The target is a DUF736 domain-containing protein from Sphingomonadaceae.

Target sequence: MIDIGTFEVVDDGFKGRIRTLCLDAEIVVHALRSHDRAISGYDVRLGPDAFGTRIGCGVSRVNGALGPCIELLLDDPSFAAPIRATLYPSLLGGGRHDLFWSKPSGRWKIE

Starting binder sequence: MSEEEERREEIREILEIFALRTEKVRKEVKDPKRKLAILERLLKSLEKLLKGIEPGEDNEFDRMLILLFRKFLKKLIKSVKKEIKEEEKKKKQ

This is the structural model for those sequences.
Amino acid sequence: MIDIGTFEVVDDGFKGRIRTLCLDAEIVVHALRSHDRAISGYDVRLGPDAFGTRIGCGVSRVNGALGPCIELLLDDPSFAAPIRATLYPSLLGGGRHDLFWSKPSGRWKIE
Amino acid sequence: MSEEEERREEIREILEIFALRTEKVRKEVKDPKRKLAILERLLKSLEKLLKGIEPGEDNEFDRMLILLFRKFLKKLIKSVKKEIKEEEKKKKQ
Repeated sequence: MIDIGTFEVVDDGFKGRIRTLCLDAEIVVHALRSHDRAISGYDVRLGPDAFGTRIGCGVSRVNGALGPCIELLLDDPSFAAPIRATLYPSLLGGGRHDLFWSKPSGRWKIE
Repeated sequence: MSEEEERREEIREILEIFALRTEKVRKEVKDPKRKLAILERLLKSLEKLLKGIEPGEDNEFDRMLILLFRKFLKKLIKSVKKEIKEEEKKKKQ
């Protein structure tokens, strides 16, 4: 598992930068709101604002041991495979969030 | 894939996140009192994870990994407590 970026809370979601070998870009994780203002999901876009190219989506989850998080799926024609990464609140506080990427499971090889 | 193998993989992913969070706190939090408070919350969360995994033949290895990480985290907490005592000693002068 790898820390691939740090994000800050902004008015309608999160903003930060992903840095990997092949992806180095400012990213906005924009909250999608239902008609009752509840967050129904997230739209992931190239930054610096929420009007850039869409590169993915996100959903809120609760991990029992780790607490609330946002699971992102990033998918772009330039990717060899979709990228799964999870956004967790930083224990450092201050609205910081950390984006952790995990390797794809080896389960596709398991009989 | 068996449900047991899925569960083991999930536990190991959670432990990796615990390790990454612990390392970020160790490196980035400079105030040792704040560092201690955060590390003690991490230890409580880890102990909740351990409590939710009943001892058994099929989870013995995963419980051992959690126990090893708990031992590491307790050592780190002890080191930070020593750091706090050293700073208080300097301020008494």

All structures and binding effects here are model predictions, and experiments might show something different.

## Candidate 1

Q: The starting binder is the first parent, the design to beat. Its L20, in helix 1, rests on target M1 and F100, and its L42, in helix 2, on target L91. What do L20E and L42P do?

A: The pair is expected to hurt, and the model cannot place the binder reliably. Glutamate brings charge to a nonpolar patch and proline tends to break helices, so either could be responsible.

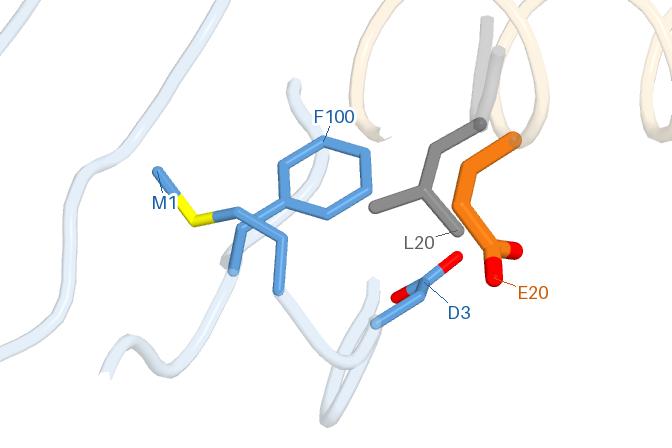
L20E near target M1, D3 and F100, with the old side chain gray, the new one orange and target residues blue. The close-ups each come from a single predicted structure, whose polar contacts are dashed; only those that persist from model to model count as bonds in the text.

## Candidate 2

Q: In helix 1, E5 has no lasting contact with the target, while E16 lies against target M1. How do E5K and E16D fare?

A: The modelled interface is about as good as before, and the parent stays. D16 still reaches target M1, suggesting that a shorter acid suffices. Binder E9 loses its hydrogen bond to target S105 at no evident cost.

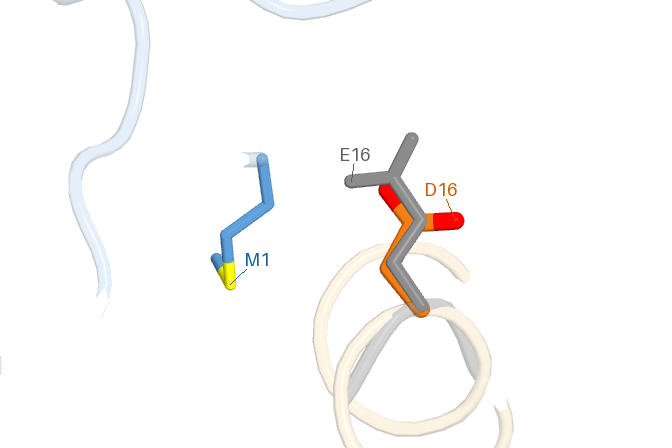
E16D beside target M1.

## Candidate 3

Q: Binder V29, in a loop, grazes target L92, and L39 in helix 2 makes no stable target contact. What follows from V29A and L39F?

A: The modelled interface improves, and both substitutions carry forward. Neither adds a contact itself, but binder F18 gains target A65, V25 gains target L92, and R21 hydrogen-bonds to the target's L66 backbone. Binder M1, E9 and L49 lose contacts. The helices may be settling differently against the target.

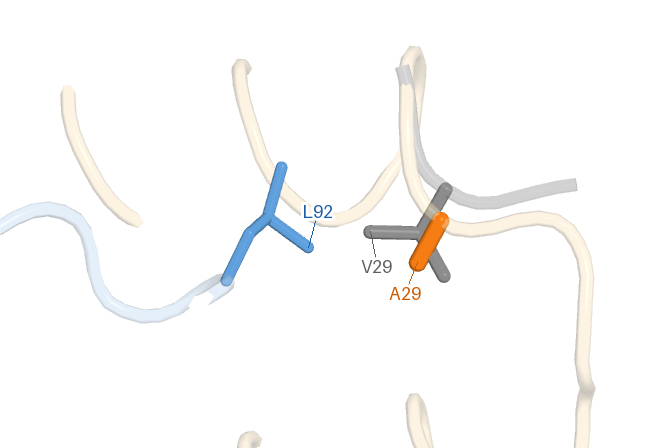
V29A beside target L92.

## Candidate 4

Q: Along helix 1, E9 brushes target S105, I14 meets target L66, and I17 sits against target M1, L66 and Y88. What is the effect of E9D, I14V and I17V?

A: This set is expected to help and becomes the parent. D9 skims target G106, V14 keeps target L66, and V17 adds target F100 to its partners. Valine is nonpolar but smaller than isoleucine, which may let the helix seat better, though no substitution is tested alone.

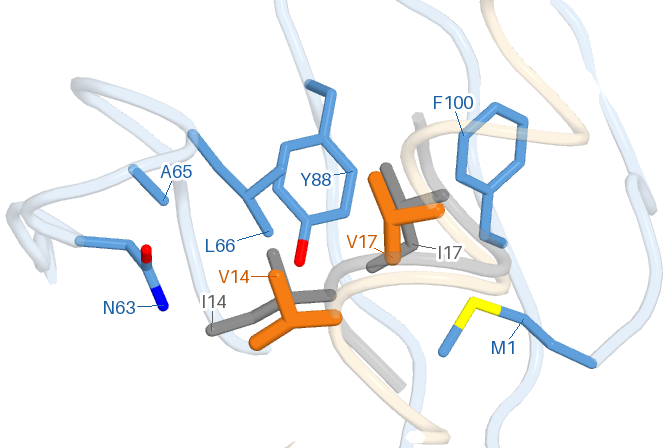
I17V and I14V among target M1, A65, L66, Y88 and F100.

## Candidate 5

Q: Binder E6 in helix 1 has no regular target partner, whereas L20 covers target M1 and F100. How does the design respond to E6K and L20R?

A: The modelled interface deteriorates sharply. R20 keeps both partners and hydrogen-bonds to the target's M1 backbone, as does binder E16. However, binder V17, F18 and R21 lose their packing against target F100, A65 and Y88, respectively. A long, charged side chain may unsettle the neighbouring nonpolar contacts.

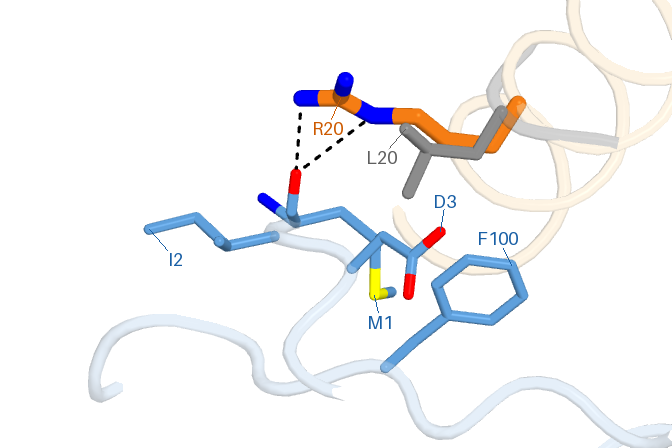
L20R near target M1, I2, D3 and F100.

## Candidate 6

Q: Binder E13 and E16 both touch target M1, V17 nestles among target M1, L66, Y88 and F100, and E6 has no firm contact. What comes of E6D, E13M, E16V and V17M?

A: They are expected to hurt badly, and no dependable binding arrangement emerges. Methionine may be too long for the space valine fills, but four simultaneous substitutions leave the cause open.

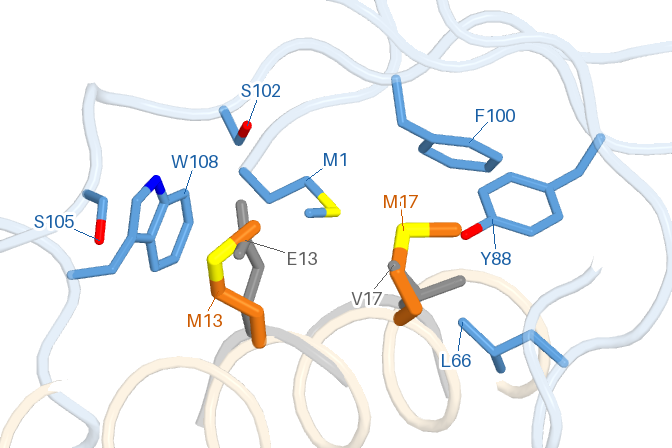
V17M and E13M near target M1, L66, Y88, F100 and S102.

## Candidate 7

Q: Binder E13 leans on target M1, and L42 on target L91. What happens with E13D and L42I?

A: Little changes in predicted binding, so the parent is retained. Both new residues keep those partners, probably because each preserves its predecessor's chemistry. Binder E16 gains a hydrogen bond to the target's M1 backbone, while V25 loses target L91.

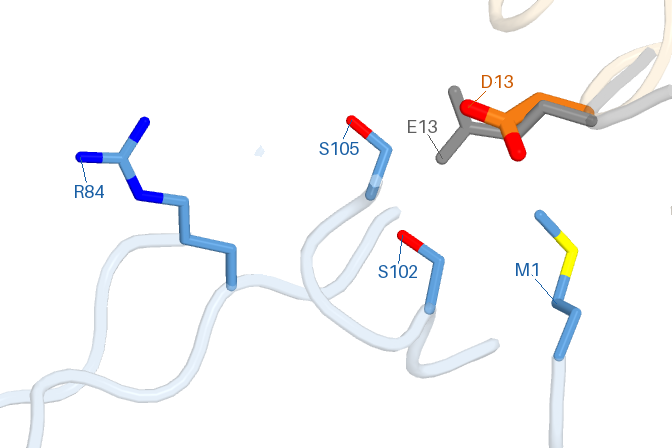
E13D near target M1, R84, S102 and S105.

## Candidate 8

Q: Binder E6 has no consistent contact, L20 lies on target M1 and F100, and loop residue A29 just reaches target L92. What is predicted for E6Q, L20R and A29E?

A: A large deterioration of the modelled interface. R20 now meets target D3 and F100 but not M1, while binder R21 loses target Y88 and K24 loses target F100. Q6 and E29 add nothing. L20R, shared with candidate 5, is the likeliest cause, although position 6 changes in both.

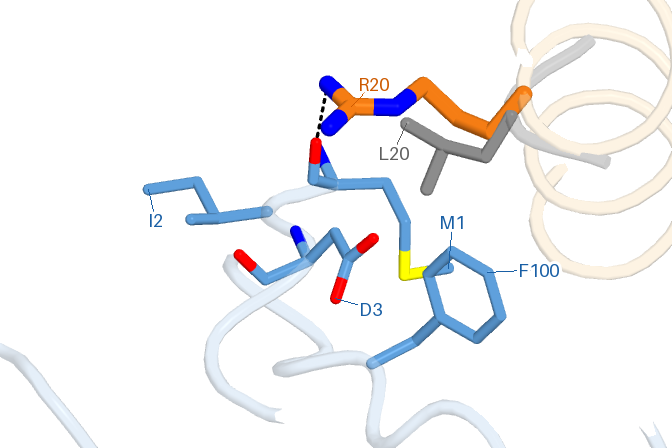
L20R beside target M1, I2, D3 and F100.

## Candidate 9

Q: Binder E16 contacts target M1, A19 in the same helix has no steady partner, and L42 contacts target L91. Where do E16G, A19R and L42I lead?

A: The modelled interface improves, and all three enter the parent. G16 hardly touches target M1, R19 finds no partner, and I42 keeps target L91. Binder V14 gains target A65 and L20 gains target I2, while F18 and R21 shed some contacts. L42I brought no gain in candidate 7, so position 16 or 19 may matter more, perhaps because glycine frees room near target M1.

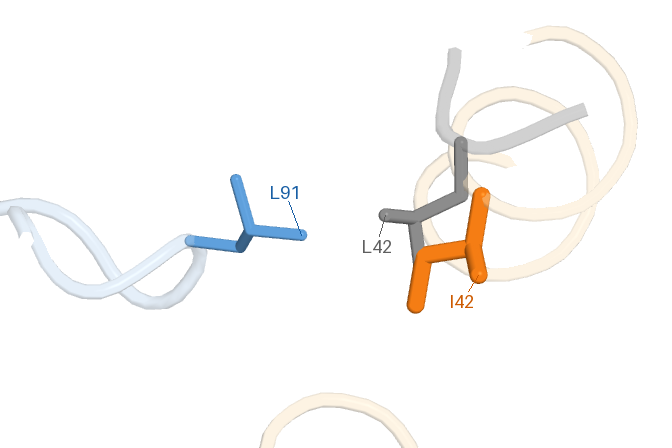
L42I beside target L91.

## Candidate 10

Q: Binder E13 touches target M1 and hydrogen-bonds to target Y88, and L20 covers target M1, I2 and F100. R21, also in helix 1, hydrogen-bonds to the target's P89 backbone and lies along L91. How do E13W, L20I and R21Y compare with the parent?

A: They are expected to hurt. W13 spreads across target T86, Y88, F100, W101 and S102 as well as M1, and I20 keeps leucine's partners. Y21 trades the P89 bond for one to target D98, while binder K24 loses its salt bridge to D98 and V17 loses target Y88. The large rings may displace better interactions than they create.

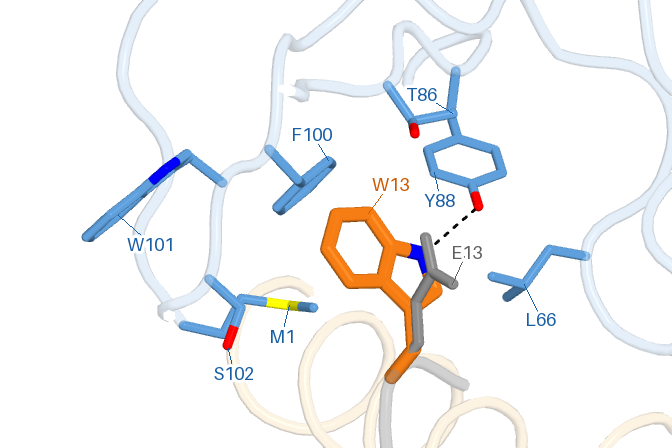
E13W against target M1, T86, Y88, F100, W101 and S102.

## Candidate 11

Q: Binder D9 skims target S105, E13 engages target M1 and Y88, and R21 holds target P89 and L91. What do D9L, E13G and R21W bring?

A: The modelled interface deteriorates greatly. L9 settles on target S105, and W21 contacts target L66, Y88, L91, F100 and D98. Yet the hydrogen bonds to target Y88 and P89 disappear, and binder K24 loses target F100. Extra nonpolar contact apparently cannot replace these polar links.

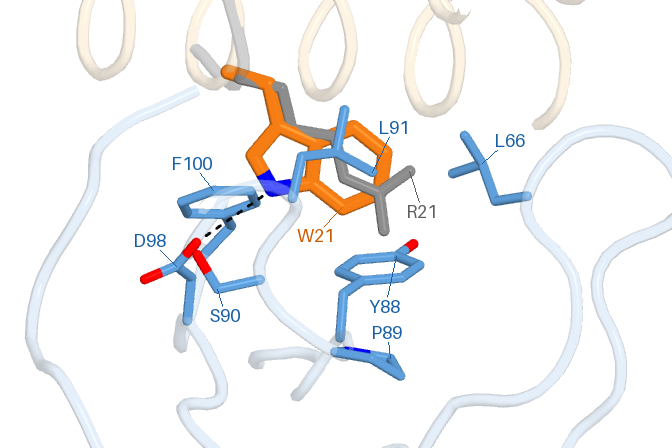
R21W among target L66, Y88, P89, L91, D98 and F100.

## Candidate 12

Q: Binder G16 lightly touches target M1, while V17 and L20 together cover target M1, I2, L66, Y88 and F100. What results from G16M, V17W and L20Y?

A: A heavy loss in predicted binding, with no trustworthy placement of the binder. All three side chains grow within about one helical turn, which probably overcrowds the patch around target M1 and F100.

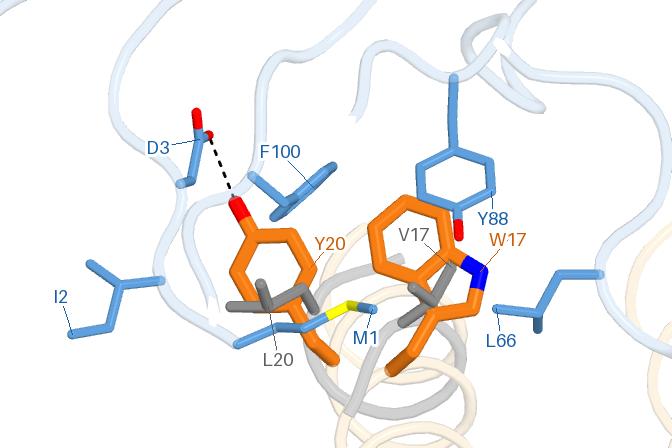
V17W and L20Y near target M1, I2, L66, Y88 and F100.

## Candidate 13

Q: In helix 1, E10 grazes target N63, L20 sits on target M1, I2 and F100, and K24 forms salt bridges with target D3 and D98. How do E10L, L20R and K24H perform?

A: They are expected to hurt severely, and the binder's position becomes uncertain. L20R is again a suspect. Histidine is also shorter than lysine and mostly uncharged, so it is unlikely to bridge the two aspartates.

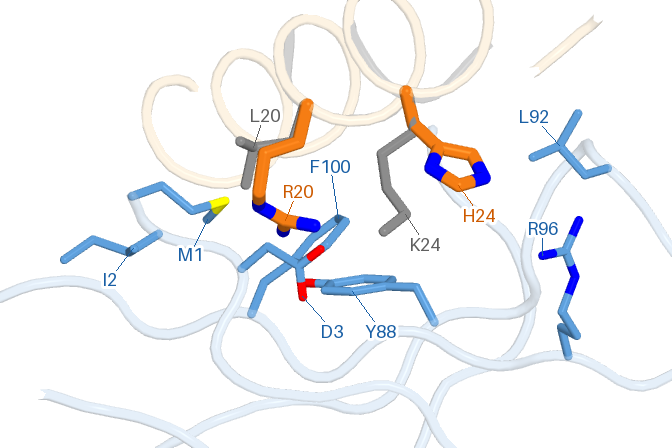
L20R and K24H, overlaid on the parent's pose, near target M1, I2, D3 and F100.

## Candidate 14

Q: Binder E5 lacks a stable contact, L20 packs against target M1, I2 and F100, and K24 pairs with target D3 and D98. What about E5D, L20F and K24N?

A: The modelled interface deteriorates. F20 keeps target F100 but exchanges M1 and I2 for D3 and D98, and N24 forms neither salt bridge. Binder V14 and V17 each lose a contact, while E13 and L49 each gain one. Losing the charge pairing and placing a ring beside acids could both contribute.

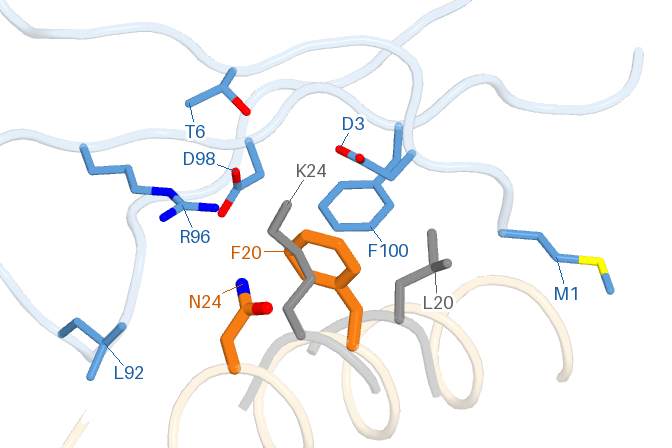
L20F and K24N near target M1, D3, R96, D98 and F100.

## Candidate 15

Q: Binder E10 only brushes target N63, and R41 in helix 2 brushes target L91. I11 in helix 1 and F61 in helix 3 have no lasting target contact. What do E10N, I11V, R41M and F61K do?

A: The four are expected to help, giving a new parent. N10 hydrogen-bonds to target N63, as does binder E13, while the other three new residues make no steady target contact. Asparagine's amide can both donate and accept hydrogen bonds, so it plausibly suits N63, though its contribution is not isolated.

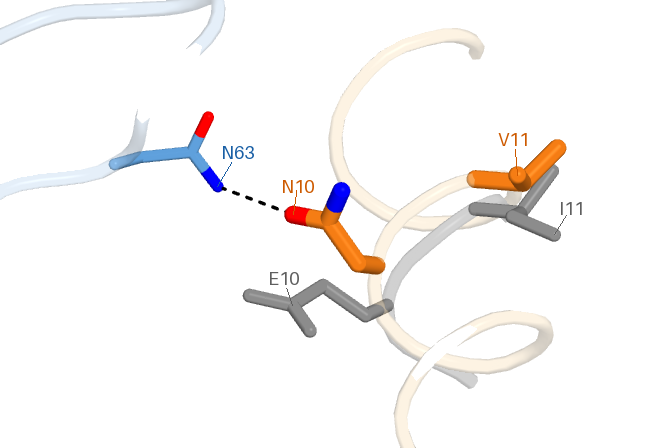
E10N and I11V, with target N63.

## Candidate 16

Q: Binder V17 and L20 share the patch around target M1 and F100, and I42 rests on target L91. What is the outcome of V17I, L20K and I42K?

A: The modelled interface deteriorates drastically, and the binder cannot be placed with confidence. Isoleucine is accommodated at 17 in the starting design, so the likelier culprits are the two lysines, each putting charge against nonpolar side chains.

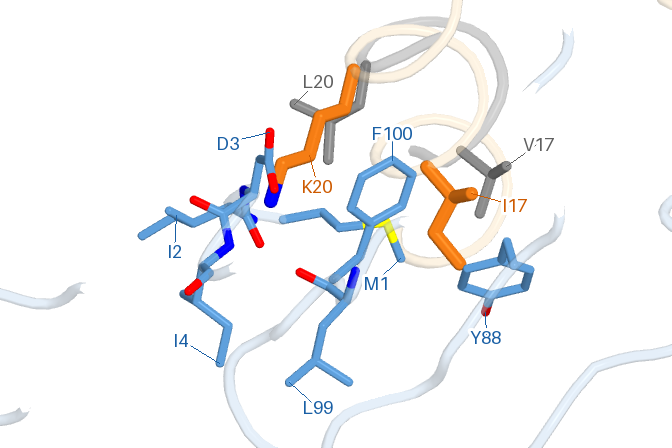
V17I and L20K, overlaid on the parent's pose, near target M1, I2, Y88 and F100.

## Candidate 17

Q: Binder D9 now has no regular partner, and V17 sits among target M1, L66, Y88 and F100. How do D9Q and V17F fare?

A: This pair is expected to hurt substantially. Q9 grazes target S105 and F17 keeps all of valine's partners, but binder N10 and E13 lose their hydrogen bonds to target N63, and E13 loses a salt bridge to target R61. The larger ring may shift the helix enough to break these links.

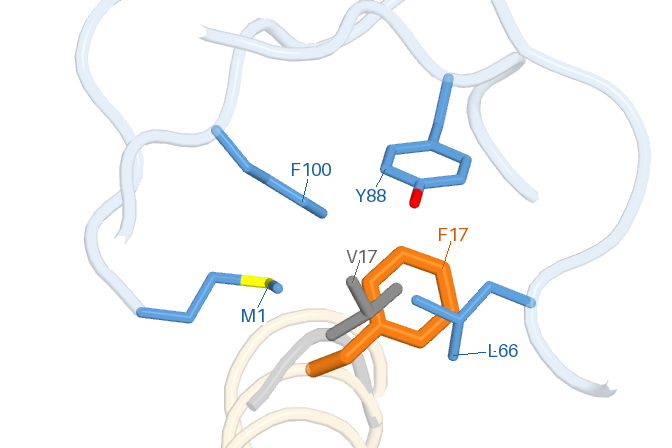
V17F among target M1, L66, Y88 and F100.

## Candidate 18

Q: Along helix 1, E13 bonds with target R61, N63 and Y88, R21 with the target's P89 backbone, K24 with target D3 and D98, and E28 with target R96. What follows from E13S, R21Q, K24F and E28T?

A: The modelled interface deteriorates markedly, leaving no reliable binding arrangement. Four charged side chains go at once, probably removing much of the polar network that positions the helix.

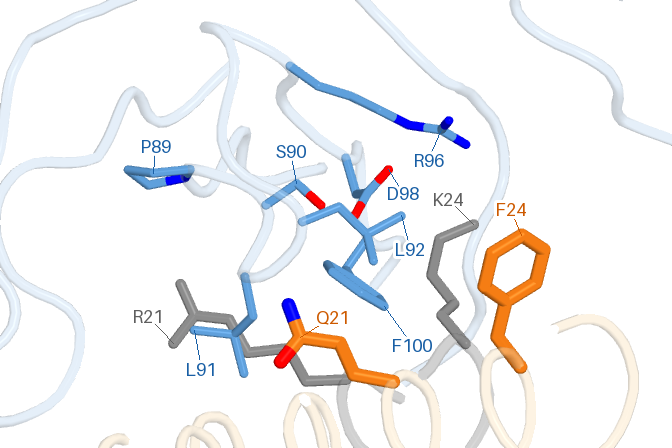
K24F and R21Q near target P89, L91, R96, D98 and F100.

## What the predictions favor

The best design is candidate 15, which also inherits the substitutions of candidates 3, 4 and 9. Its interface is modelled with confidence and is predicted to be far better than the starting one.

Final binder sequence: MSEEEERRDNVREVLGVFRLRTEKVRKEAKDPKRKLAIFEMILKSLEKLLKGIEPGEDNEKDRMLILLFRKFLKKLIKSVKKEIKEEEKKKKQ

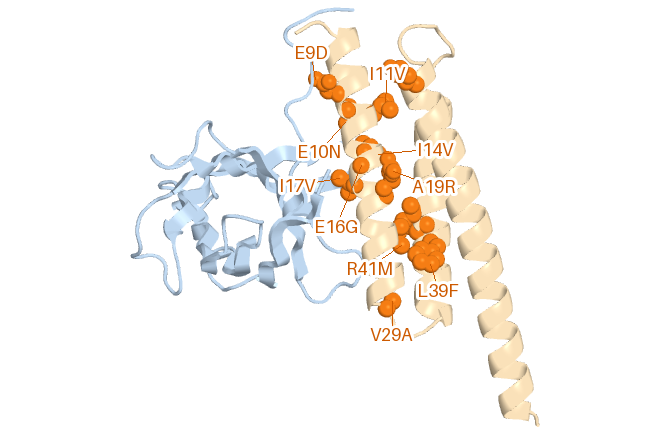
The final complex, with the target pale blue, the binder pale orange and side chains that differ from the start as orange spheres.

Helix 1 carries most of the interface. The predictions favor modest nonpolar side chains at its centre: V14 against target A65 and L66, V17 among target M1, L66, Y88 and F100, and L20 on target M1, I2 and F100. Binder F18 also covers target L66, while V25, I38 and I42 meet the target's L91 and L92 loop.

Around this core, they favor matched polar partners. Binder N10 bonds to target N63, E13 to target R61, N63 and Y88, K24 to target D3 and D98, and E28 to target R96. Binder arginines 21 and 34 reach the target backbone at P89 and L92.

The predictions disfavor bulk at binder position 17, charge or rings at 20, rings at 21, loss of lysine at 24, and proline or lysine at 42. Because substitutions always come in groups, these preferences are inferences from recurring or chemically plausible patterns. Added contacts repeatedly fail to pay off when the existing packing and polar links are disturbed.